# Mutating a nanobody against a bacterial SCP2 domain

An aspartate sits on a helical face of the target, a bacterial SCP2 domain-containing protein, carrying a negative charge amid nonpolar isoleucine, alanine and methionine.

Target sequence: METHMSDINECLKAANDFKDKMNDNLKVRKLLKRWNPLIHFDTRDSDIKLSFGMSGGMAVSVESGHVGNAELTVTFPTAKDLVDMFYGKLDPTPMYLSGDILVKGHQADVIKLDAITMIIWPEK

Starting nanobody: QVQLQESGGGLVQPGGSLRLSCAASGTLVSDYGFGWYRQAPGKERELVASILGEDIIIYAESVEGRFTISRDNVKNTLYLQMNSLKPEDTAMYYCRDRLTGSWGQGTQVTVSS

A model of the two together, with the target as the first chain:
């Protein structure tokens, strides 16, 4: 797979925008205060890898690459799909149920990602 | 084919209560996610309340503490109990099956000022 620097930079920007948006939301913090995952995201169409760390319902880290040991790994078909998920343009759970998104981890954790997108991007 | 039929809307005075129902067929209210949305004239449609998966419940800030979403899996029906209604709650209320993207036809709620 071949990855352009602009593709990883766009994914990292989207992940950081998602982090900032969710960290401004008290409802997310209250809902997910007991969920402390390290999440690995990657793509099938490219060599994009990033790590998203959460603690106490807050996003605490966004890193390039798969760092540490993740409880949840979510593989998107394309870099655009991953960016769209972070901006609330794509619902991860229906894509997981259709088989378009691959998940290593618990189904309930995919639903938590979906809940965050619903809260921070209402009707988008 | 998924069909969602809302009912229970009407005219009510401020401080009043209404209970909305959404009867579903061709899909299960126990599945992935069902929710209530509303649209006031000239405004964008917004989430009111949703149940995701087994037990994740989300409320819009403007209705939290006043509205309660629930479902009856035997009757395959989603509910919205609306208490302490305010004029700003006036809107067309829609049921949505998030898995299929299907919408009901809506039921009007009007809270007189």
């Amino acid at each position: 797979m071949e990855t352009h620097m602009s593709d990883i930079n766009e994914c990292l920007k989207a992940a950081n925008d998602f982090k900032d948006k969710m960290n401004d939301n008290l409802k997310v913090r209250k809902l997910l205060k007991r969920w402390n995952p390290l999440i690995h995201f990657d793509t099938r169409d490219s060599d994009i890898k990033l790590s998203f760390g959460m603690s106490g319902g807050m996003a605490v880290s966004v890193e390039s690459g798969h760092v540490g040991n993740a409880e949840l790994t979510v593989t998107f078909p394309t870099a655009k799909d991953l960016v769209d998920m972070f901006y609330g343009k794509l619902d991860p759970t229906p894509m997981y149920l259709s088989g378009d998104i691959l998940v290593k981890g618990h189904q309930a954790d995919v639903i938590k990602l979906d809940a965050i997108t619903m809260i921070i991007w209402p009707e988008k | 084919q998924v069909q969602l039929q809302e009912s229970g809307g009407g005219l009510v005075q401020p401080g009043g209560s209404l209970r909305l129902s959404c009867a579903a067929s061709g899909t299960l209210v126990s599945d992935y996610g069902f929710g209530w949305y509303r649209q006031a004239p000239g405004k964008e449609r917004e989430l009111v309340a949703s149940i995701l998966g087994e037990d994740i419940i989300i409320y819009a800030e403007s209705v939290e503490g006043r509205f309660t979403i629930s479902r009856d899996n035997v009757k395959n029906t989603l509910y919205l109990q609306m208490n302490s209604l305010k004029p700003e709650d006036t809107a067309m209320y829609y049921c949505r099956d998030r898995l299929t993207g299907s919408w009901g036809q809506g039921t009007q709620v009007t809270v007189s000022s």

Every structure and binding effect here is computed; none of these binders has been made or assayed. Numbering is sequential along each chain, not by an antibody scheme.

Initially, binder Y32 and R98 meet that aspartate, target D114, while binder L52 and I58 cover target A115 and M118. Each step mutates the incumbent, the best binder so far.

## Step 1: S50→T

Problem: What is the predicted effect of S50→T on binding?

Solution: Neutral, so the incumbent stays. In CDR2, serine only grazes target M118. Threonine, with its extra methyl, rests against it, but brings no evident benefit.

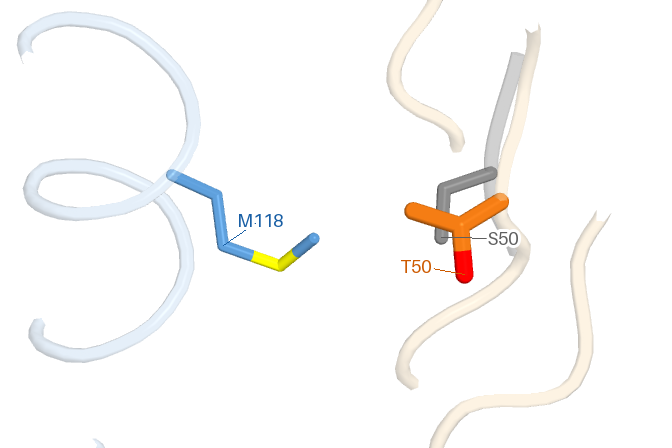
S50→T beside target M118, with the old side chain gray, the new one orange and target residues blue. Here and below, any dashes link polar atoms that lie close in one sampled model; the text counts only contacts that most of the models share.

## Step 2: Y32→F

Problem: How does Y32→F stack up against the incumbent on predicted binding?

Solution: Roughly level, and tyrosine stays. Without its hydroxyl, this CDR1 ring cannot hydrogen-bond to target D114. New contact with target L97 and a salt bridge from binder R96 to target D91 may compensate.

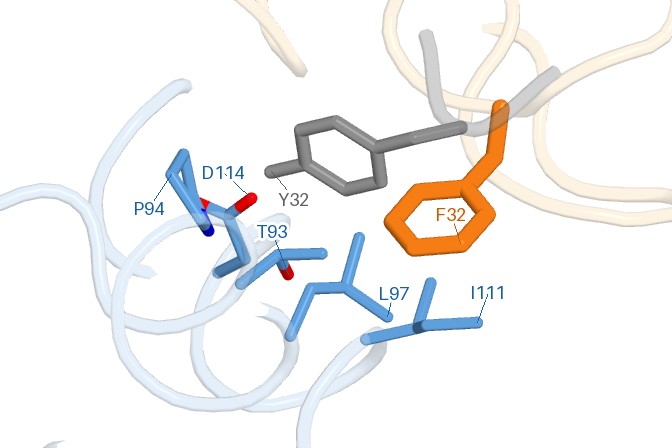
Y32→F with target T93, P94, L97 and D114.

## Step 3: S30→N, Y32→W, L52→I, R98→K

Problem: What is the computed binding outcome of these four mutations?

Solution: A reduction, and none is kept. Three alter binder residues that touch target D114 or M118, but the variant has no reliable pose and no single mutation can be blamed.

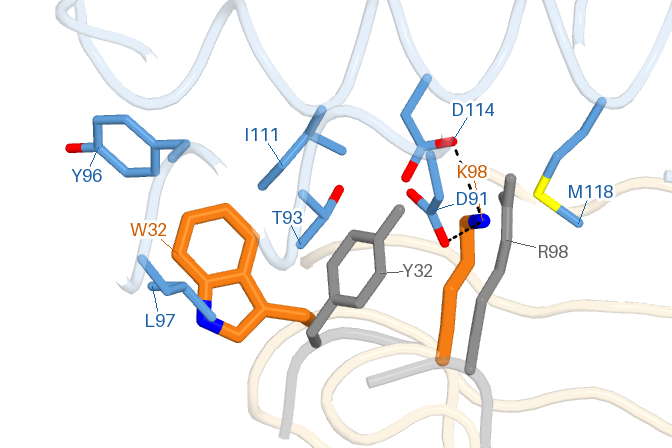
R98→K and Y32→W with target D91, T93, D114 and M118.

## Step 4: G53→Q

Problem: Does G53→Q strengthen or weaken the modelled complex?

Solution: It strengthens it, giving a new incumbent. Glycine in CDR2 hardly reaches target I111, whereas glutamine lays a side chain against it. Binder Y32 also gains contact with that isoleucine, and binder L47 with target P122, so fuller nonpolar coverage plausibly helps.

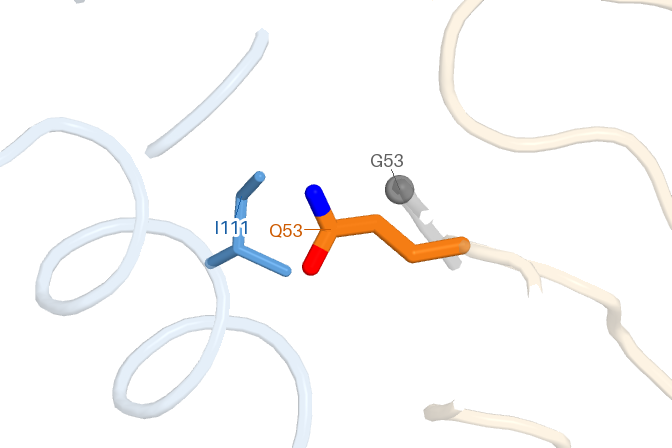
G53→Q beside target I111.

## Step 5: Y32→W, G33→S, L52→I, Q53→G

Problem: Would these mutations tighten or loosen the predicted grip?

Solution: Loosen it greatly, so the incumbent stands. The set removes the glutamine covering target I111 and reshapes two other contacting side chains. With no dependable pose, their effects cannot be separated.

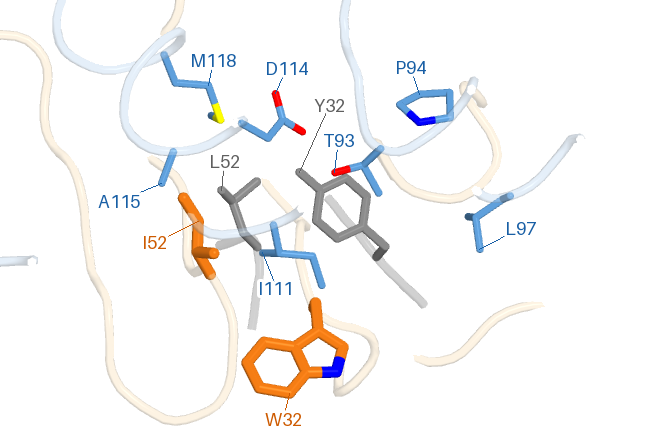
Y32→W and L52→I with target I111, D114, A115 and M118.

## Step 6: Y32→W

Problem: What effect is Y32→W alone expected to have on binding?

Solution: Strongly negative, and it is dropped. Tyrosine fits against target T93, P94 and I111 while bonding to D114. The larger indole may not fit this version of the interface, though no trustworthy pose confirms that.

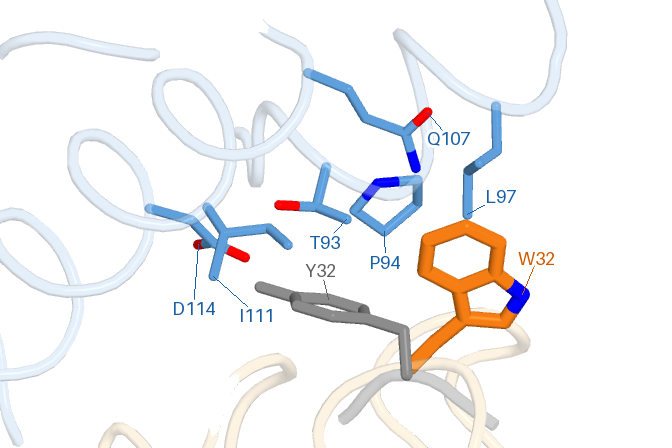
Y32→W with target T93, P94, I111 and D114.

## Step 7: Y32→H, S50→G, L52→I, I58→F

Problem: Where does this variant stand against the incumbent in predicted binding?

Solution: Far behind, and it is discarded. Altered branching and a bulky ring in CDR2 could disturb the fit over target A115 and M118, but the pose is uncertain and the other mutations may contribute.

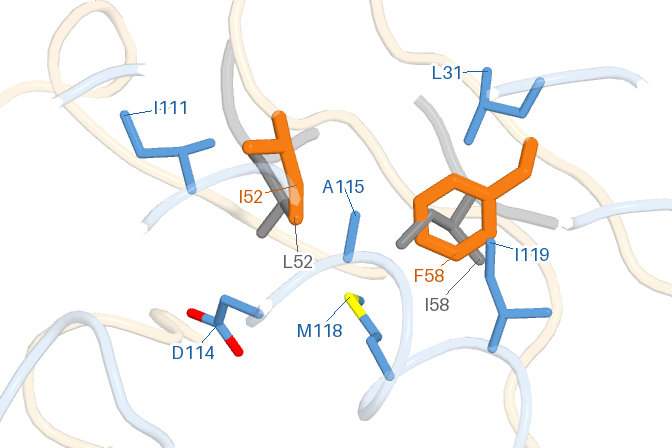
I58→F and L52→I with target A115, M118 and I119.

## Step 8: R98→K

Problem: What binding outcome is predicted for R98→K?

Solution: A large reduction, so arginine stays. From CDR3 it forms salt bridges to both target D91 and D114. Lysine keeps the charge but yields no settled pose; perhaps its shorter reach cannot serve both aspartates in this background.

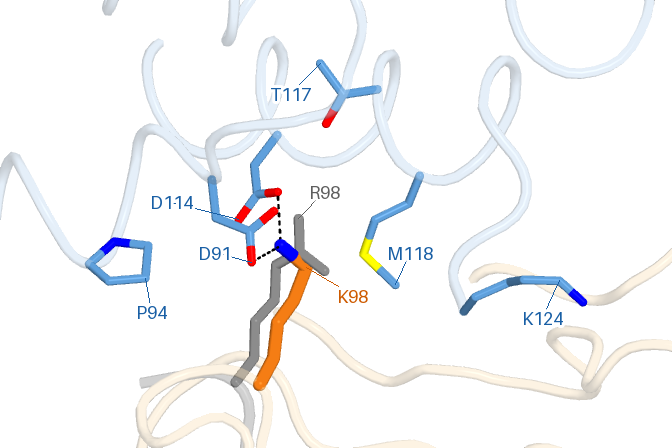
R98→K with target D91, D114 and M118.

## Step 9: R98→W

Problem: Is R98→W expected to strengthen or weaken the complex?

Solution: Weaken it severely, leaving the incumbent in place. No credible pose emerges. Tryptophan is bulky and uncharged, probably a poor substitute for a cation between two target aspartates.

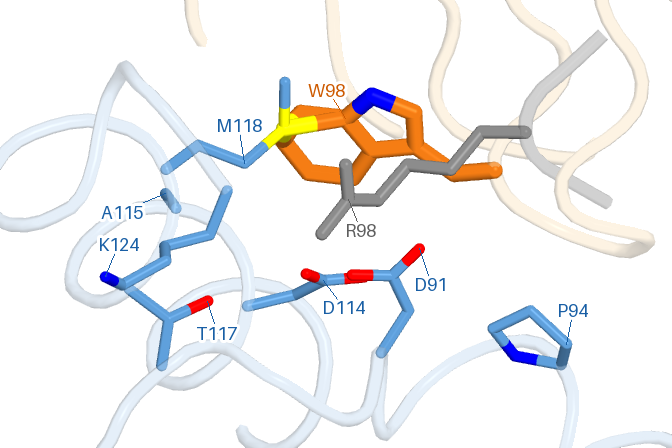
R98→W with target D91, D114 and M118.

## Step 10: Y32→F, S50→N, I58→H, R98→N

Problem: Would this set tighten or loosen the modelled hold on the target?

Solution: Loosen it sharply, and nothing carries forward. It removes both the hydroxyl and the charge that engage target D114, and puts polar histidine at a nonpolar contact. Any of these could matter, and the pose is unresolved.

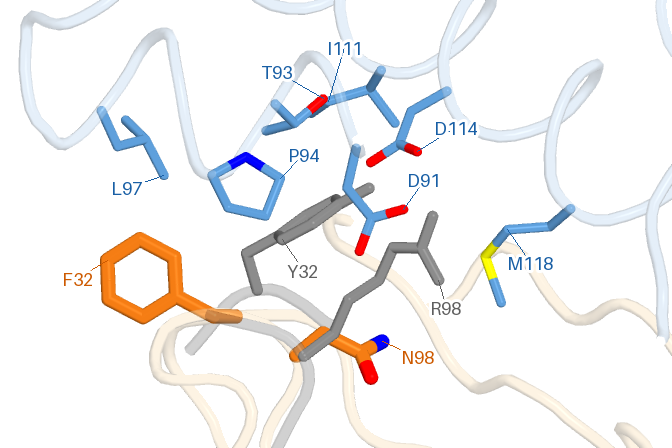
R98→N and Y32→F laid onto the incumbent's pose, with target D91, T93 and D114.

## Step 11: R98→M

Problem: What is the computed effect of R98→M on binding?

Solution: Strongly negative, so arginine remains. Methionine is long and flexible but cannot form salt bridges. Although no firm pose is available, the result suggests that length alone does not satisfy target D91 and D114.

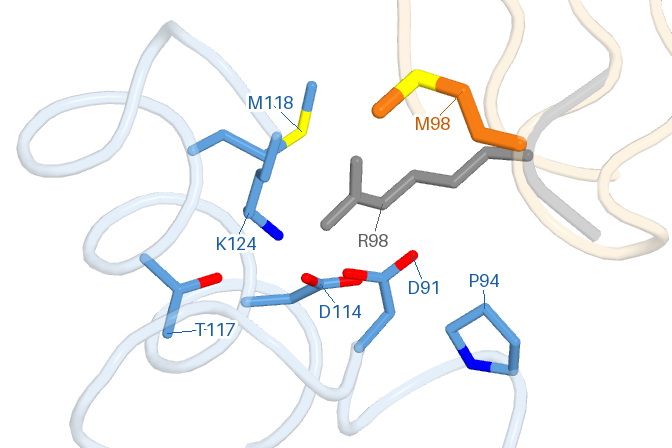
R98→M laid onto the incumbent's pose, with target D91, D114 and M118.

## Step 12: R96→W

Problem: How does R96→W compare with the incumbent on predicted binding?

Solution: Ahead, and it becomes the incumbent. This CDR3 position trades a salt bridge with target D91 for contact with target K124, the last residue of the chain. Binder Y37 also meets that lysine, and binder R45 bonds to it backbone to backbone. An aromatic face probably suits lysine's long hydrocarbon stem better than another positive charge does.

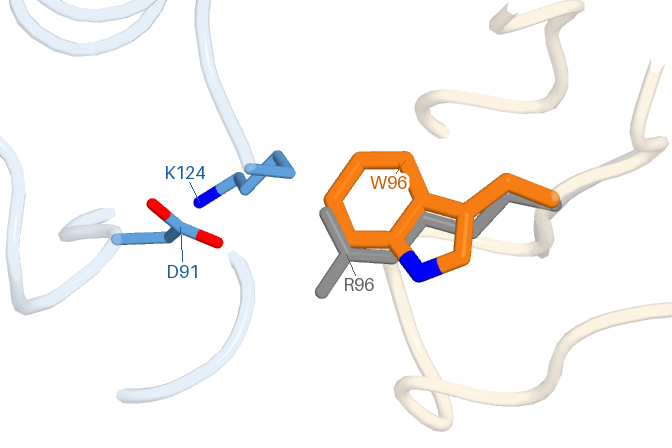
R96→W with target D91 and K124.

## Step 13: Y32→W

Problem: With binder W96 present, does Y32→W strengthen or weaken the modelled complex?

Solution: It weakens it, and tyrosine stays. Tryptophan reaches further, to target Y96, L97 and Q107, but loses the hydrogen bond to target D114. Here the wider contact apparently fails to repay that loss.

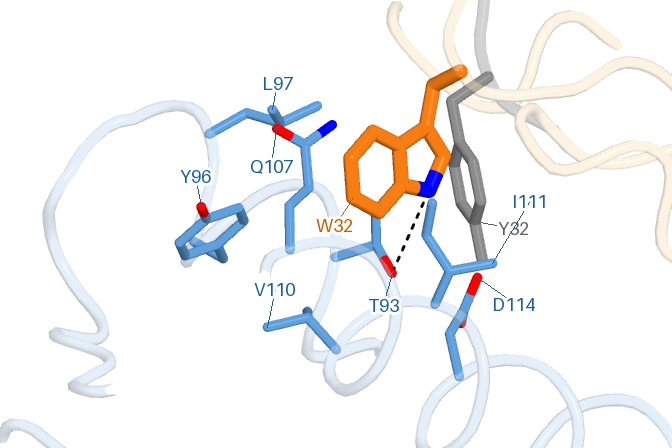
Y32→W with target Y96, L97, Q107 and D114.

## Step 14: Y32→F

Problem: Would Y32→F now tighten or loosen the predicted grip?

Solution: Loosen it greatly, so it is rejected. Phenylalanine touches target L97 and I111 but gives up target T93 and the bond to D114. The same mutation is neutral in step 2, where binder R96 gains a salt bridge; W96 cannot offer that possible compensation.

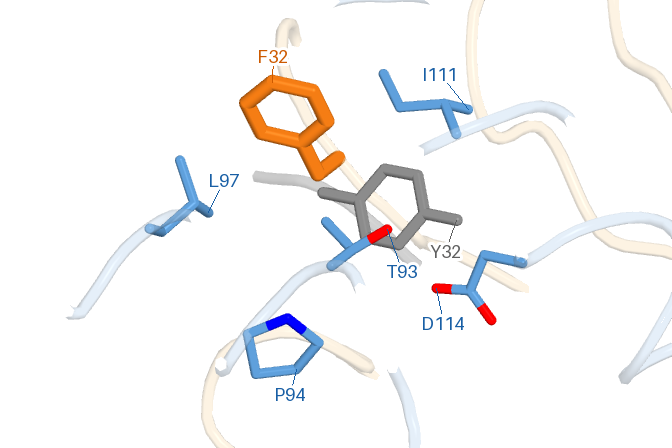
Y32→F with target T93, L97, I111 and D114.

## Step 15: L52→A

Problem: What is the expected binding outcome of L52→A?

Solution: A large reduction, and leucine is retained. It covers target A115 and M118 from CDR2. Alanine's lone methyl probably leaves that nonpolar patch underfilled, though there is no reliable pose to inspect.

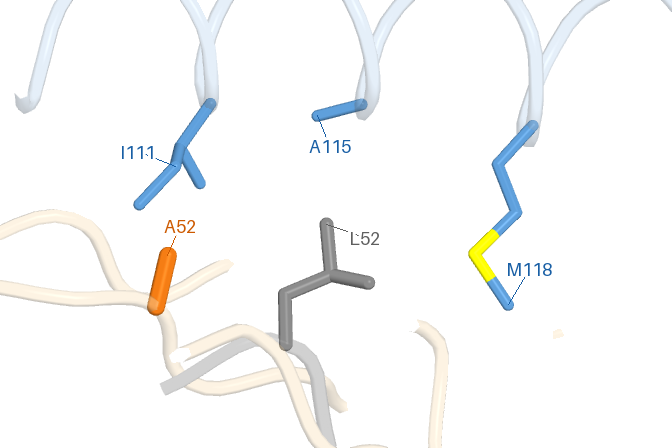
L52→A with target I111, A115 and M118.

## Step 16: D31→S, Y32→W, R98→K, T100→S

Problem: What is the predicted effect of these mutations together?

Solution: Positive, and all four enter the incumbent. Binder W32 now hydrogen-bonds to target D114 while spreading onto target Y96, Q107 and V110. Binder K98 keeps both salt bridges, adds a hydrogen bond to target T93, and avoids arginine's close approach to the like charge of target K124. Binder Q53 gains a hydrogen bond to target Q107.

Binder positions 31 and 100 make no lasting target contact before or after. Y32→W and R98→K each lower predicted binding alone in earlier backgrounds, so context seems to matter, but no single mutation can take the credit.

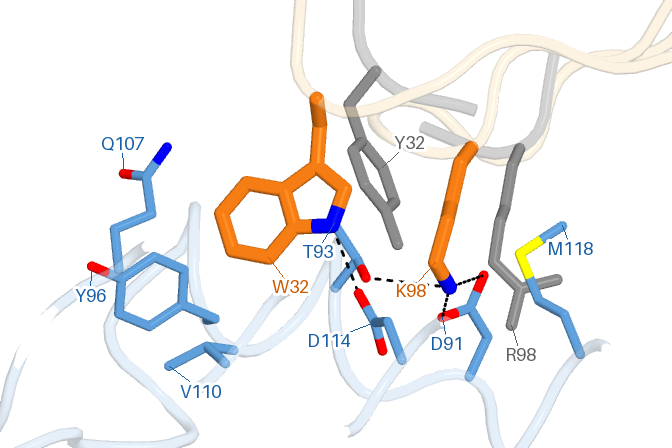
R98→K and Y32→W with target D91, T93, Y96, Q107 and D114.

## Step 17: W32→Y

Problem: How does W32→Y stack up against the incumbent on computed binding?

Solution: Roughly level, so tryptophan stays. Tyrosine covers less of the target, and the salt bridge from binder E61 to target K27 lapses, but the hydrogen bond to target D114 survives. The preceding gain therefore seems not to require the larger ring.

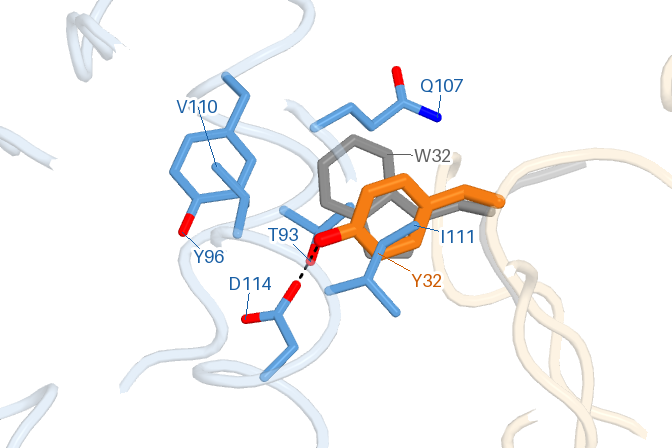
W32→Y with target T93, Y96, I111 and D114.

## What this target wants from a binder

The best design comes from step 16 and carries D31→S, Y32→W, G53→Q, R96→W, R98→K and T100→S. Its predicted binding is far better than the starting nanobody's, with moderate confidence in the modelled interface.

Final sequence: QVQLQESGGGLVQPGGSLRLSCAASGTLVSSWGFGWYRQAPGKERELVASILQEDIIIYAESVEGRFTISRDNVKNTLYLQMNSLKPEDTAMYYCWDKLSGSWGQGTQVTVSS

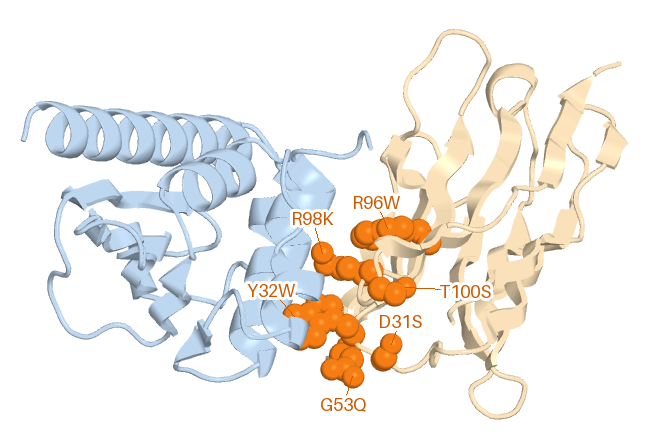
The whole final complex, with the target pale blue, the binder pale orange and side chains that differ from the start as orange spheres.

The predictions favor a positive charge at binder position 98, spanning target D91 and D114, and an aromatic hydrogen-bond donor at binder position 32, also aimed at D114. Arginine and tyrosine fill these roles across several backgrounds, while lysine and tryptophan succeed only in designs that also carry S31, W96 and S100.

Around that polar core, they favor aliphatic side chains at binder positions 52 and 58 over target A115 and M118, although position 58 is never varied alone. They also favor binder Q53 against target I111 and binder W96 against target K124.

They disfavor an uncharged residue at binder position 98 and shrinking binder L52 to alanine. Phenylalanine at binder position 32 is best avoided too: it is tolerated in the starting design, but predicted to be very costly once Q53 and W96 are in place.